# Fitting a nanobody to an iclR-type helix-turn-helix protein

Let us begin with a tryptophan. It sat on a helix of our target, an HTH iclR-type domain-containing protein from Betaproteobacteria, and its double ring was the largest side chain in a site that also held leucines, alanines and glutamates.

Here is the target: MTDRPAADQLDPNIAALLAQLWRAAAAGGRPWSLARLAKQSGLRMSTLLRGLNLLAELGLVQADIQADGRGRAWLSEEGLACCREWFAGADPS

And here is the starting binder, a nanobody of 115 residues: QLQLVESGGGLVQAGGSMRLSCAASRNLGIPGYGWHRQAPGKQRELVAKIFIGLTKYADSVKGRFTISRDNTKNTVYLQMNSLKVEDTAVYYCAAFDSKRNARYWGQGTQVTVSS

We will number straight along each chain, without an antibody scheme, which makes that tryptophan W86. Every structure here was computed, and every statement about binding is a prediction from a modeled interface, with nothing measured. A script chose the edits and applied them to the best design so far, which we will call the template. At the outset, the nanobody could not be placed on the target with confidence.

## Trial 1: I52L/K56N

I52L/K56N, within the binder's CDR2, was predicted to disfavor binding. One edit moved the branch point of a hydrophobic side chain, and the other traded a long cation for a short amide. Neither design had a reliable pose, so contacts could not explain the result. The starting design remained the template.

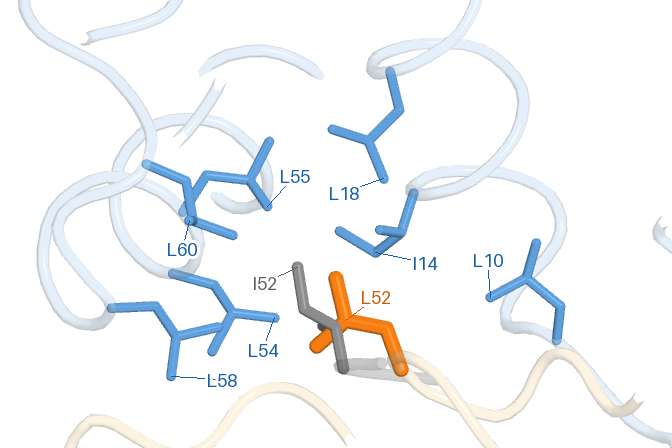
Binder edit I52L, with the old side chain in gray, the new one in orange, and target residues including I14, L18 and L58 in blue. Each close-up shows one of several predicted models, with close polar atoms joined by dashes; the text goes by what most predictions agree on, which may be fewer bonds.

## Trial 2: T55W/K99M

With T55W/K99M made, predicted binding was poorer. The binder acquired a bulky ring in CDR2 and gave up a positive charge in CDR3. Both edits made it more hydrophobic, yet its position on the target stayed uncertain, and neither was kept.

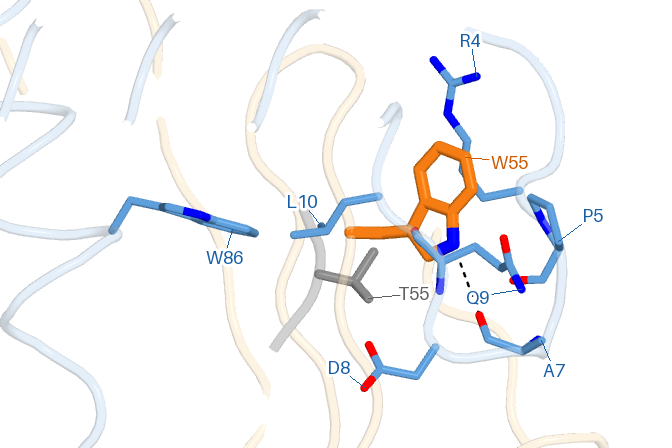
Binder edit T55W, shown with target residues including R4, Q9, L10 and W86.

## Trial 3: T55R/N101D

Once T55R/N101D was introduced, the modeled interaction stayed about the same. This pair added a positive charge to CDR2 and a negative one to CDR3. Without a dependable pose, we could not tell whether either found a partner, and the template stood.

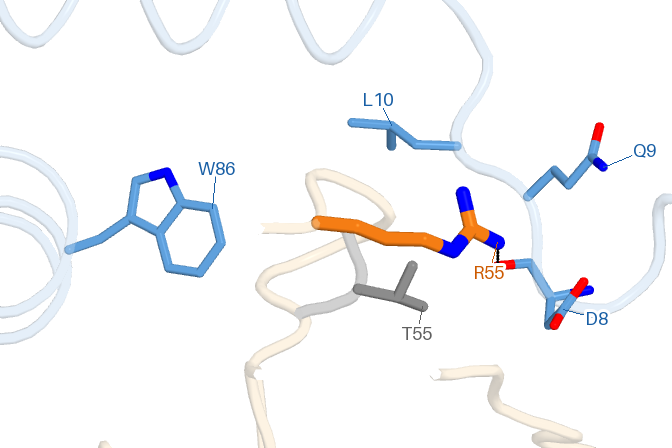
Binder edit T55R, with target D8, Q9, L10 and W86.

## Trial 4: L54V/K99R

Per the model, L54V/K99R probably impaired recognition of the target. These were conservative edits, shortening a hydrophobic residue in CDR2 and exchanging one cation for another in CDR3. Again there were no trustworthy contacts to interpret, and the pair was dropped.

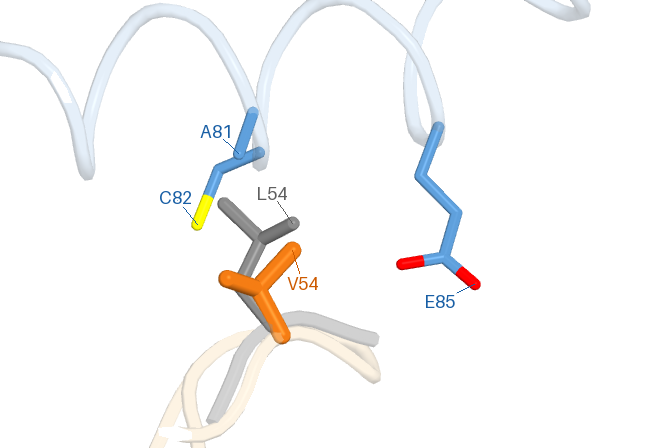
Binder edit L54V, with target A81, C82 and E85.

## Trial 5: I30V/S98A

I30V/S98A in the binder was expected to raise affinity for the target. Now we had a pose to look at. In CDR1, V30 rested against target L58, a natural pairing of aliphatic side chains. In CDR3, A98, lacking the serine's hydroxyl, lay against target E78.

Both edits trimmed a side chain, which may have let the loops settle, although their contributions could not be separated. This design became the template.

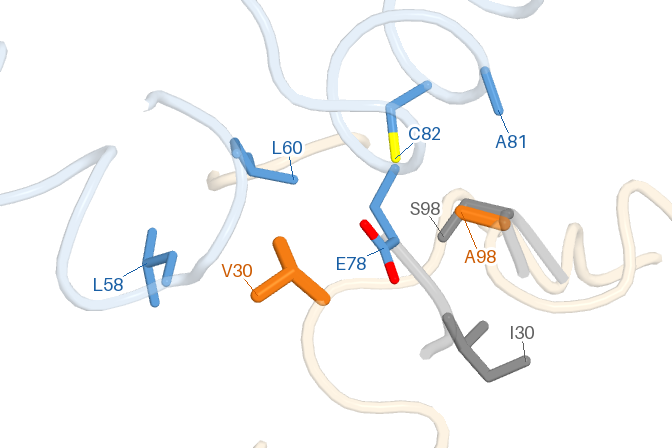
Binder edits I30V/S98A, with target L58, L60, E78, A81 and C82.

## Trial 6: L54V/R103F

L54V/R103F in the binding loops was predicted to work against binding. In the template, binder L54 touched target A15 and W86, while binder R103 formed a salt bridge with target E85 and a hydrogen bond to the backbone of target D91. The variant could no longer be placed reliably.

A phenylalanine side chain can make neither polar interaction, so losing the arginine was a plausible cause, though the valine could not be ruled out. Neither edit was retained.

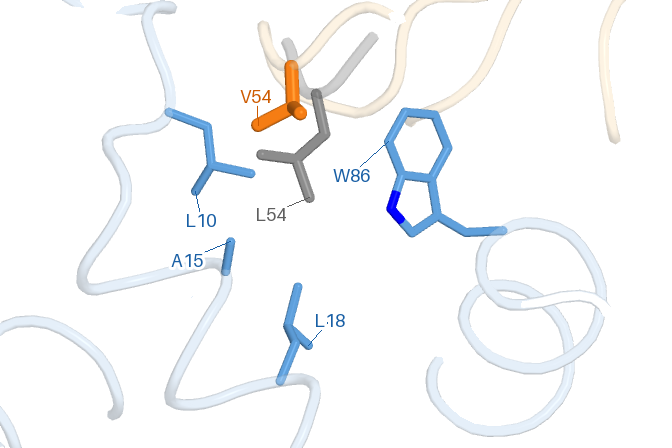
Binder edit L54V, with target L10, A15, L18 and W86.

## Trial 7: F51L/R103G

With F51L/R103G made, binding was expected to be far poorer. Binder F51, in CDR2, had occupied a hydrophobic patch formed by target L60, C82 and W86. Leucine kept that nonpolar character in a smaller form, whereas glycine at binder position 103 removed the entire side chain that had reached target E85 and D91. No clear pose survived, perhaps for want of those polar links, and the template was unchanged.

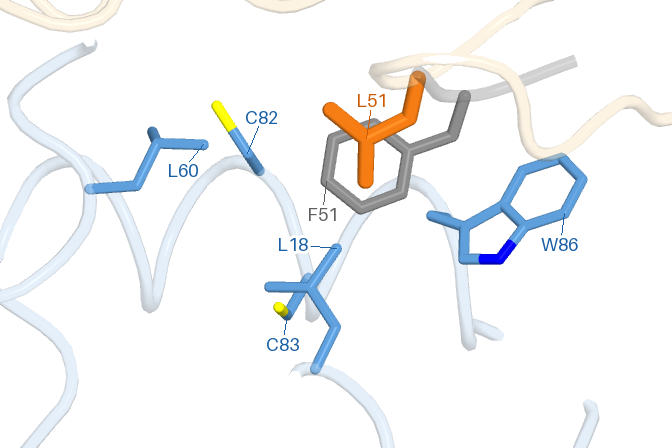
Binder edit F51L, with target residues including L18, L60, C82 and W86.

## Trial 8: F96L/R103T

Once F96L/R103T was introduced, the computed interaction weakened sharply. Notice that these CDR3 residues had shared a partner: F96 lay over target A81 and E85, and R103 paired with the charge of that same glutamate. Leucine offered no flat ring and threonine no positive charge, so the edits may have loosened both holds on this helix together. The pose became uncertain, and the pair was discarded.

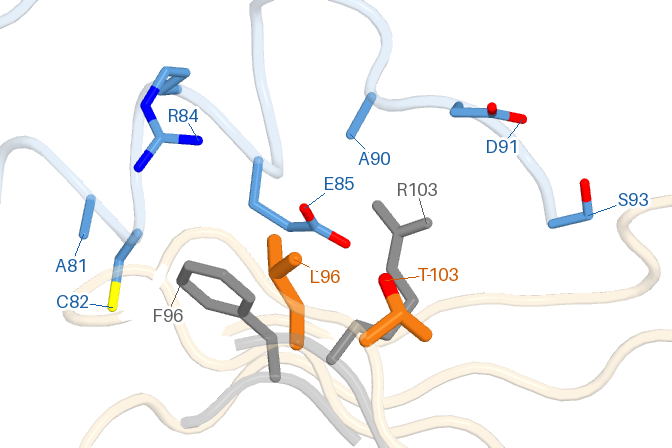
Binder edits F96L/R103T, with target residues including A81, E85 and D91.

## Trial 9: G32I/L54V

Per the model, G32I/L54V probably enhanced recognition of the target, and by a wide margin. Binder G32, in CDR1, had made no consistent contact, but I32 reached target C82, E85 and W86. Binder V54 kept the leucine's partners, target A15 and W86, and the binder's unedited I52 picked up target I14.

The tempting inference is that isoleucine filled an empty space beside the tryptophan. That fits the earlier predicted losses of pairs containing L54V, but G32I was not tested alone. Both edits entered the template.

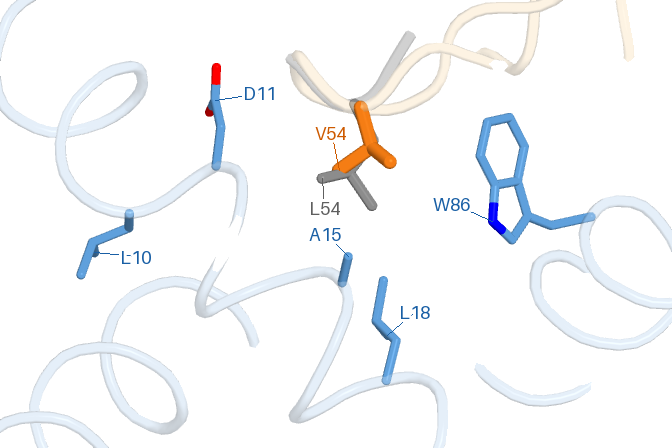
Binder edit L54V, with target L10, D11, A15, L18 and W86.

## Trial 10: I32L/F51Y

I32L/F51Y in the binder was expected to lower affinity greatly. Binder I32 had fitted against target C82, E85 and W86, and binder F51 against target L18, L60, C82 and W86. Afterward, the nanobody had no convincing placement.

Why would such small changes matter? Leucine branches differently from isoleucine, and tyrosine would bring a hydroxyl into largely nonpolar surroundings. Either could have spoiled a close fit, and neither was kept.

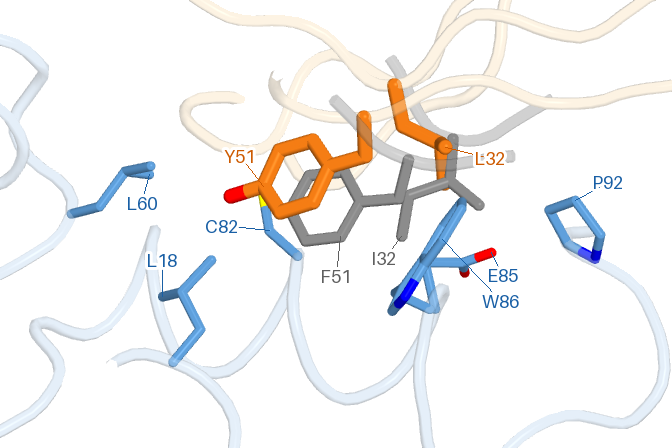
Binder edits I32L/F51Y, with target residues including L18, L60, C82, E85 and W86.

## Trial 11: F51L/K56N

F51L/K56N, within the binder's CDR2, was predicted to favor binding. L51 held on to target C82 and W86 but gave up the phenylalanine's contacts with target L18 and L60. Binder N56 leaned on W86, as the lysine had. The pose shifted, and binder I52 moved from target I14 to target L58.

Smaller side chains may have allowed better seating around the tryptophan, though the contacts alone did not explain the gain. Each edit had earlier appeared in a losing pair, which shows how little a pair tells us about its members. Both now joined the template.

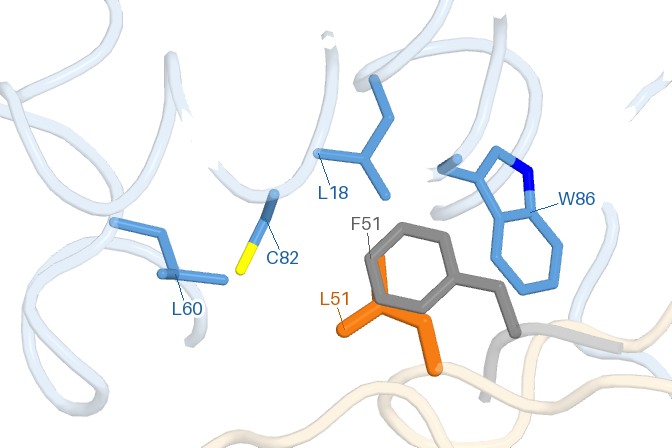
Binder edit F51L, with target L18, L60, C82 and W86.

## Trial 12: I52Y/F96R

With I52Y/F96R made, predicted binding was much poorer. Binder I52 had met target L58, and binder F96 had covered target A81 and E85. Tyrosine may have been too bulky for the first spot, and a flexible, charged arginine may have been a poor substitute for the ring at the second. The variant gave no reliable pose in which to check either idea, and it was set aside.

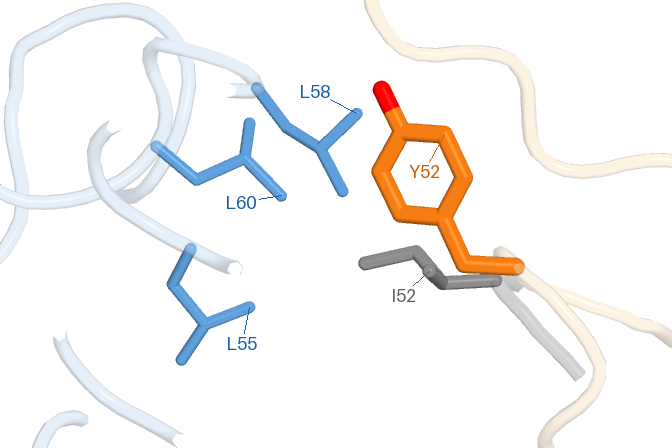
Binder edit I52Y, with target L55, L58 and L60.

## Trial 13: F96N/K99Y

Once F96N/K99Y was introduced, the modeled interaction became far weaker. A small polar amide replaced the binder's ring over target A81 and E85. Binder K99 had lain against target E78, and although that contact was not a salt bridge, tyrosine removed a positive charge near an acidic residue. Either loss might explain why the pose became uncertain. The template stayed as it was.

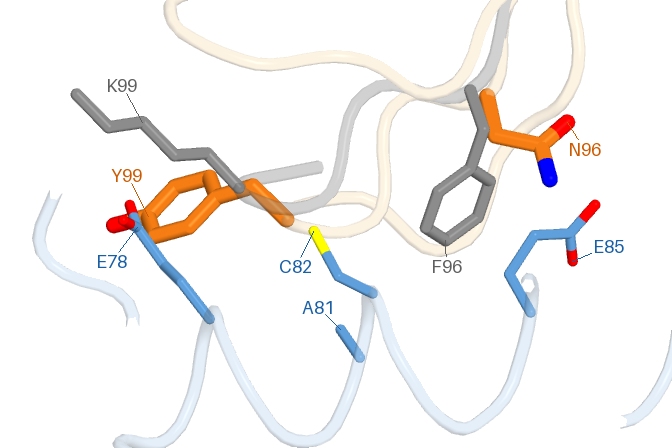
Binder edits F96N/K99Y, with target E78, A81, C82 and E85.

## Trial 14: K49T/N56W

Per the model, K49T/N56W probably impaired recognition severely. Both CDR2 residues had touched target W86, and K49 had also donated a hydrogen bond to its backbone. Threonine was probably too short to reproduce that bond, while a tryptophan at binder position 56 may have crowded the target's own. The variant lacked a settled pose and was not carried forward.

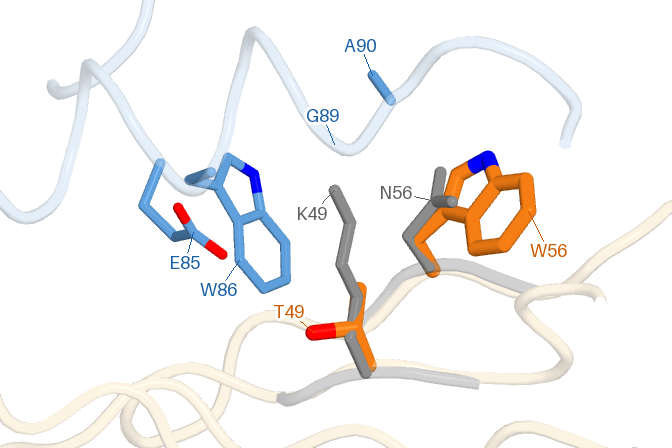
Binder edits K49T/N56W, with target E85, W86, G89 and A90.

## Trial 15: V30I/F96L

V30I/F96L in the binder was expected to reduce affinity substantially. The first edit restored the larger starting residue where V30 had met target L58, and the second removed the aromatic face from target A81 and E85. Both positions stayed hydrophobic, yet the binder could no longer be confidently placed, suggesting that shape mattered at one or both. The template was retained.

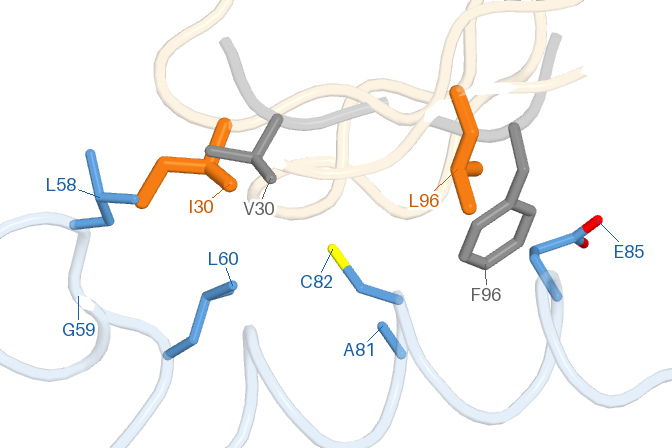
Binder edits V30I/F96L, with target residues including L58, A81 and E85.

## Trial 16: F96G/R103M

F96G/R103M, within the binder's CDR3, was predicted to disfavor binding strongly. Glycine left no side chain to cover target A81 and E85. Methionine preserved some of the arginine's reach but none of the charge behind its salt bridge to target E85. As in trial 8, disturbing both holds on that glutamate plausibly cost the binder its defined pose, and the edits were dropped.

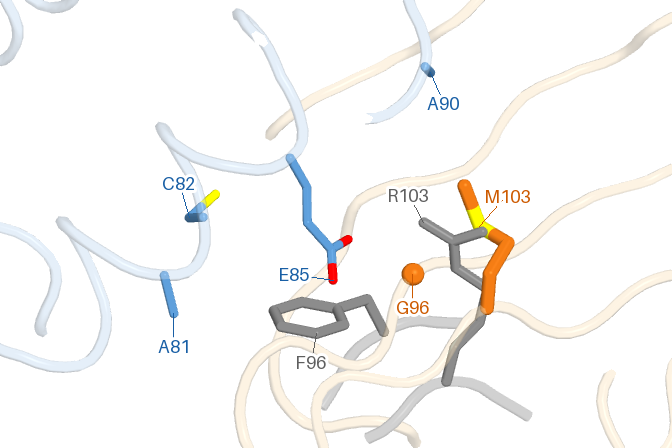
Binder edits F96G/R103M, with target A81, C82, E85 and A90.

## Trial 17: V54L/A98M

With V54L/A98M made, binding was expected to be poorer. Binder L54 touched target I14, A15 and W86, just as the valine had. Binder A98 had only grazed target E78, A81 and C82, whereas M98 pressed against target L60, E78 and C82.

That sounds like progress, but the pose shifted and binder K99 lost its contact with target E78. The larger side chains may have gained local packing at the expense of the overall fit. Neither was kept.

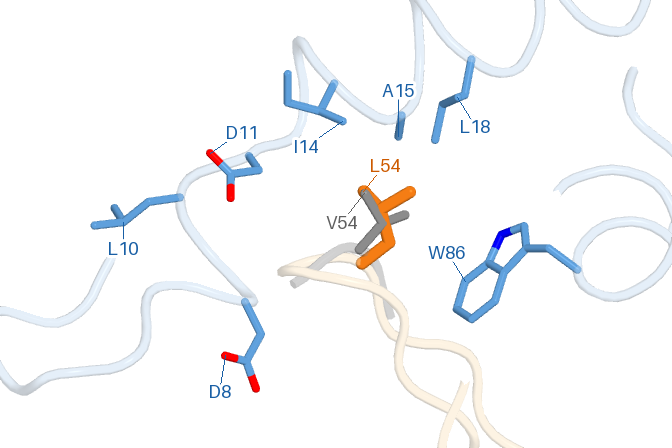
Binder edit V54L, with target residues including I14, A15, L18 and W86.

## Trial 18: F96R/A98I

Once F96R/A98I was introduced, the computed interaction weakened greatly. In a shifted pose, binder R96 lay against target E85 and formed a salt bridge with it, but lost the phenylalanine's contact with target A81. Binder I98 made fuller contact with target E78, A81 and C82 than alanine had.

So even a new salt bridge was no guarantee. The ring's packing may have been worth more, or the isoleucine may have wedged the loop out of place. The template stood.

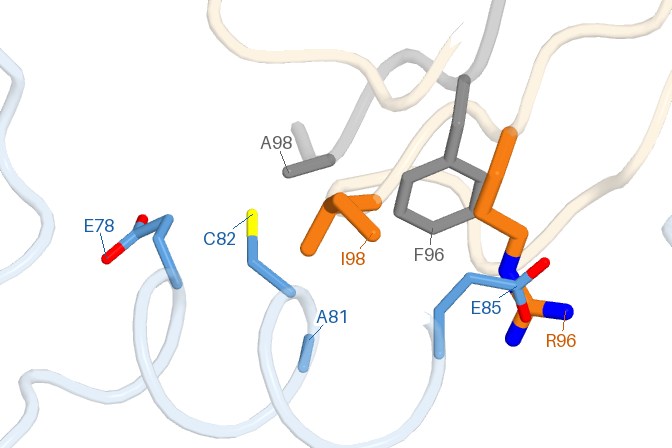
Binder edits F96R/A98I, with target E78, A81, C82 and E85.

## Trial 19: K49D/R103K

Per the model, K49D/R103K probably damaged recognition badly. Aspartate at binder position 49 could not donate the lysine's hydrogen bond to the backbone of target W86, and it brought negative charge toward an acidic helix. Lysine at binder position 103 kept the charge that had paired with target E85, but lacked arginine's reach and forked tip. With no dependable pose, we could not apportion the loss, and both edits were discarded.

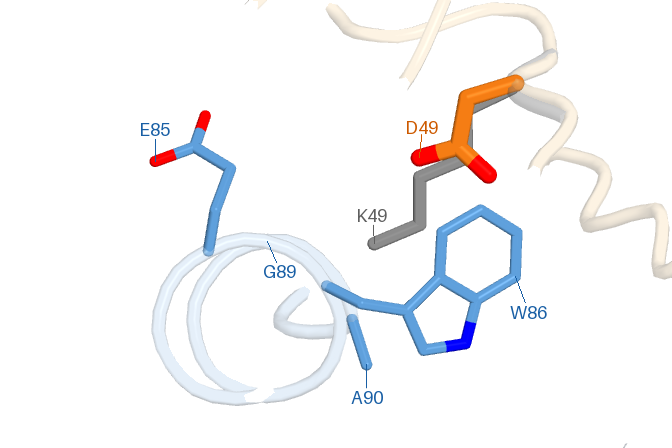
Binder edit K49D, with target E85, W86, G89 and A90.

## The design carrying I30V/G32I/F51L/L54V/K56N/S98A

The best design overall was the template from trial 11, which also carried the edits of trials 5 and 9. Its predicted binding was far better than that of the start, and its interface was modeled with moderate confidence.

Here is its sequence: QLQLVESGGGLVQAGGSMRLSCAASRNLGVPIYGWHRQAPGKQRELVAKILIGVTNYADSVKGRFTISRDNTKNTVYLQMNSLKVEDTAVYYCAAFDAKRNARYWGQGTQVTVSS

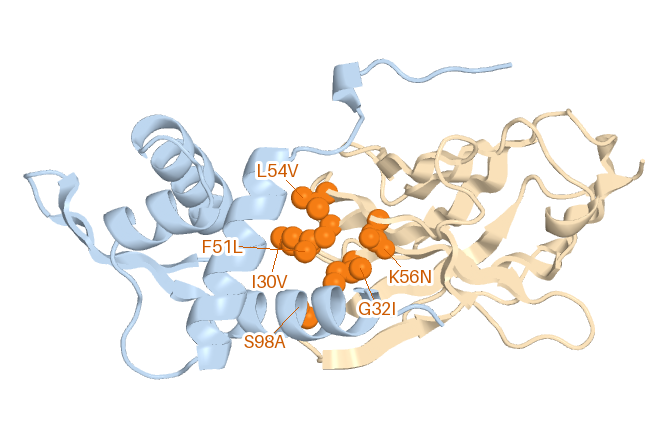
The whole final complex, with the target in pale blue, the binder in pale orange, and the side chains of I30V/G32I/F51L/L54V/K56N/S98A as orange spheres.

## What this target wanted from a binder

Let us return to the tryptophan, remembering that edits came in pairs, so each single-position preference is an inference. The predictions favored surrounding target W86 with aliphatic side chains: binder I32 and L51, which also met target C82, and V54, which also met target I14 and A15. A compact N56 and a long hydrogen-bond donor, K49, completed the binder's hold there. Nearby, the branched, hydrophobic V30 and I52 of the binder covered target L58.

Along the target's acidic helix, the predictions favored an aromatic binder F96 over target A81 and E85, binder R103 salt-bridged to E85, and binder K99 against target E78, with a small alanine at binder position 98.

As for what to avoid, every pair that replaced binder F96 or R103 lowered predicted binding. So did pairs that removed K49 or K99, put tyrosine at 51 or 52, placed tryptophan at 56, or enlarged A98. Above all, the predictions favored closely fitting, modestly sized side chains around the target's tryptophan, with the binder's ring and positive charges preserved along that same helix.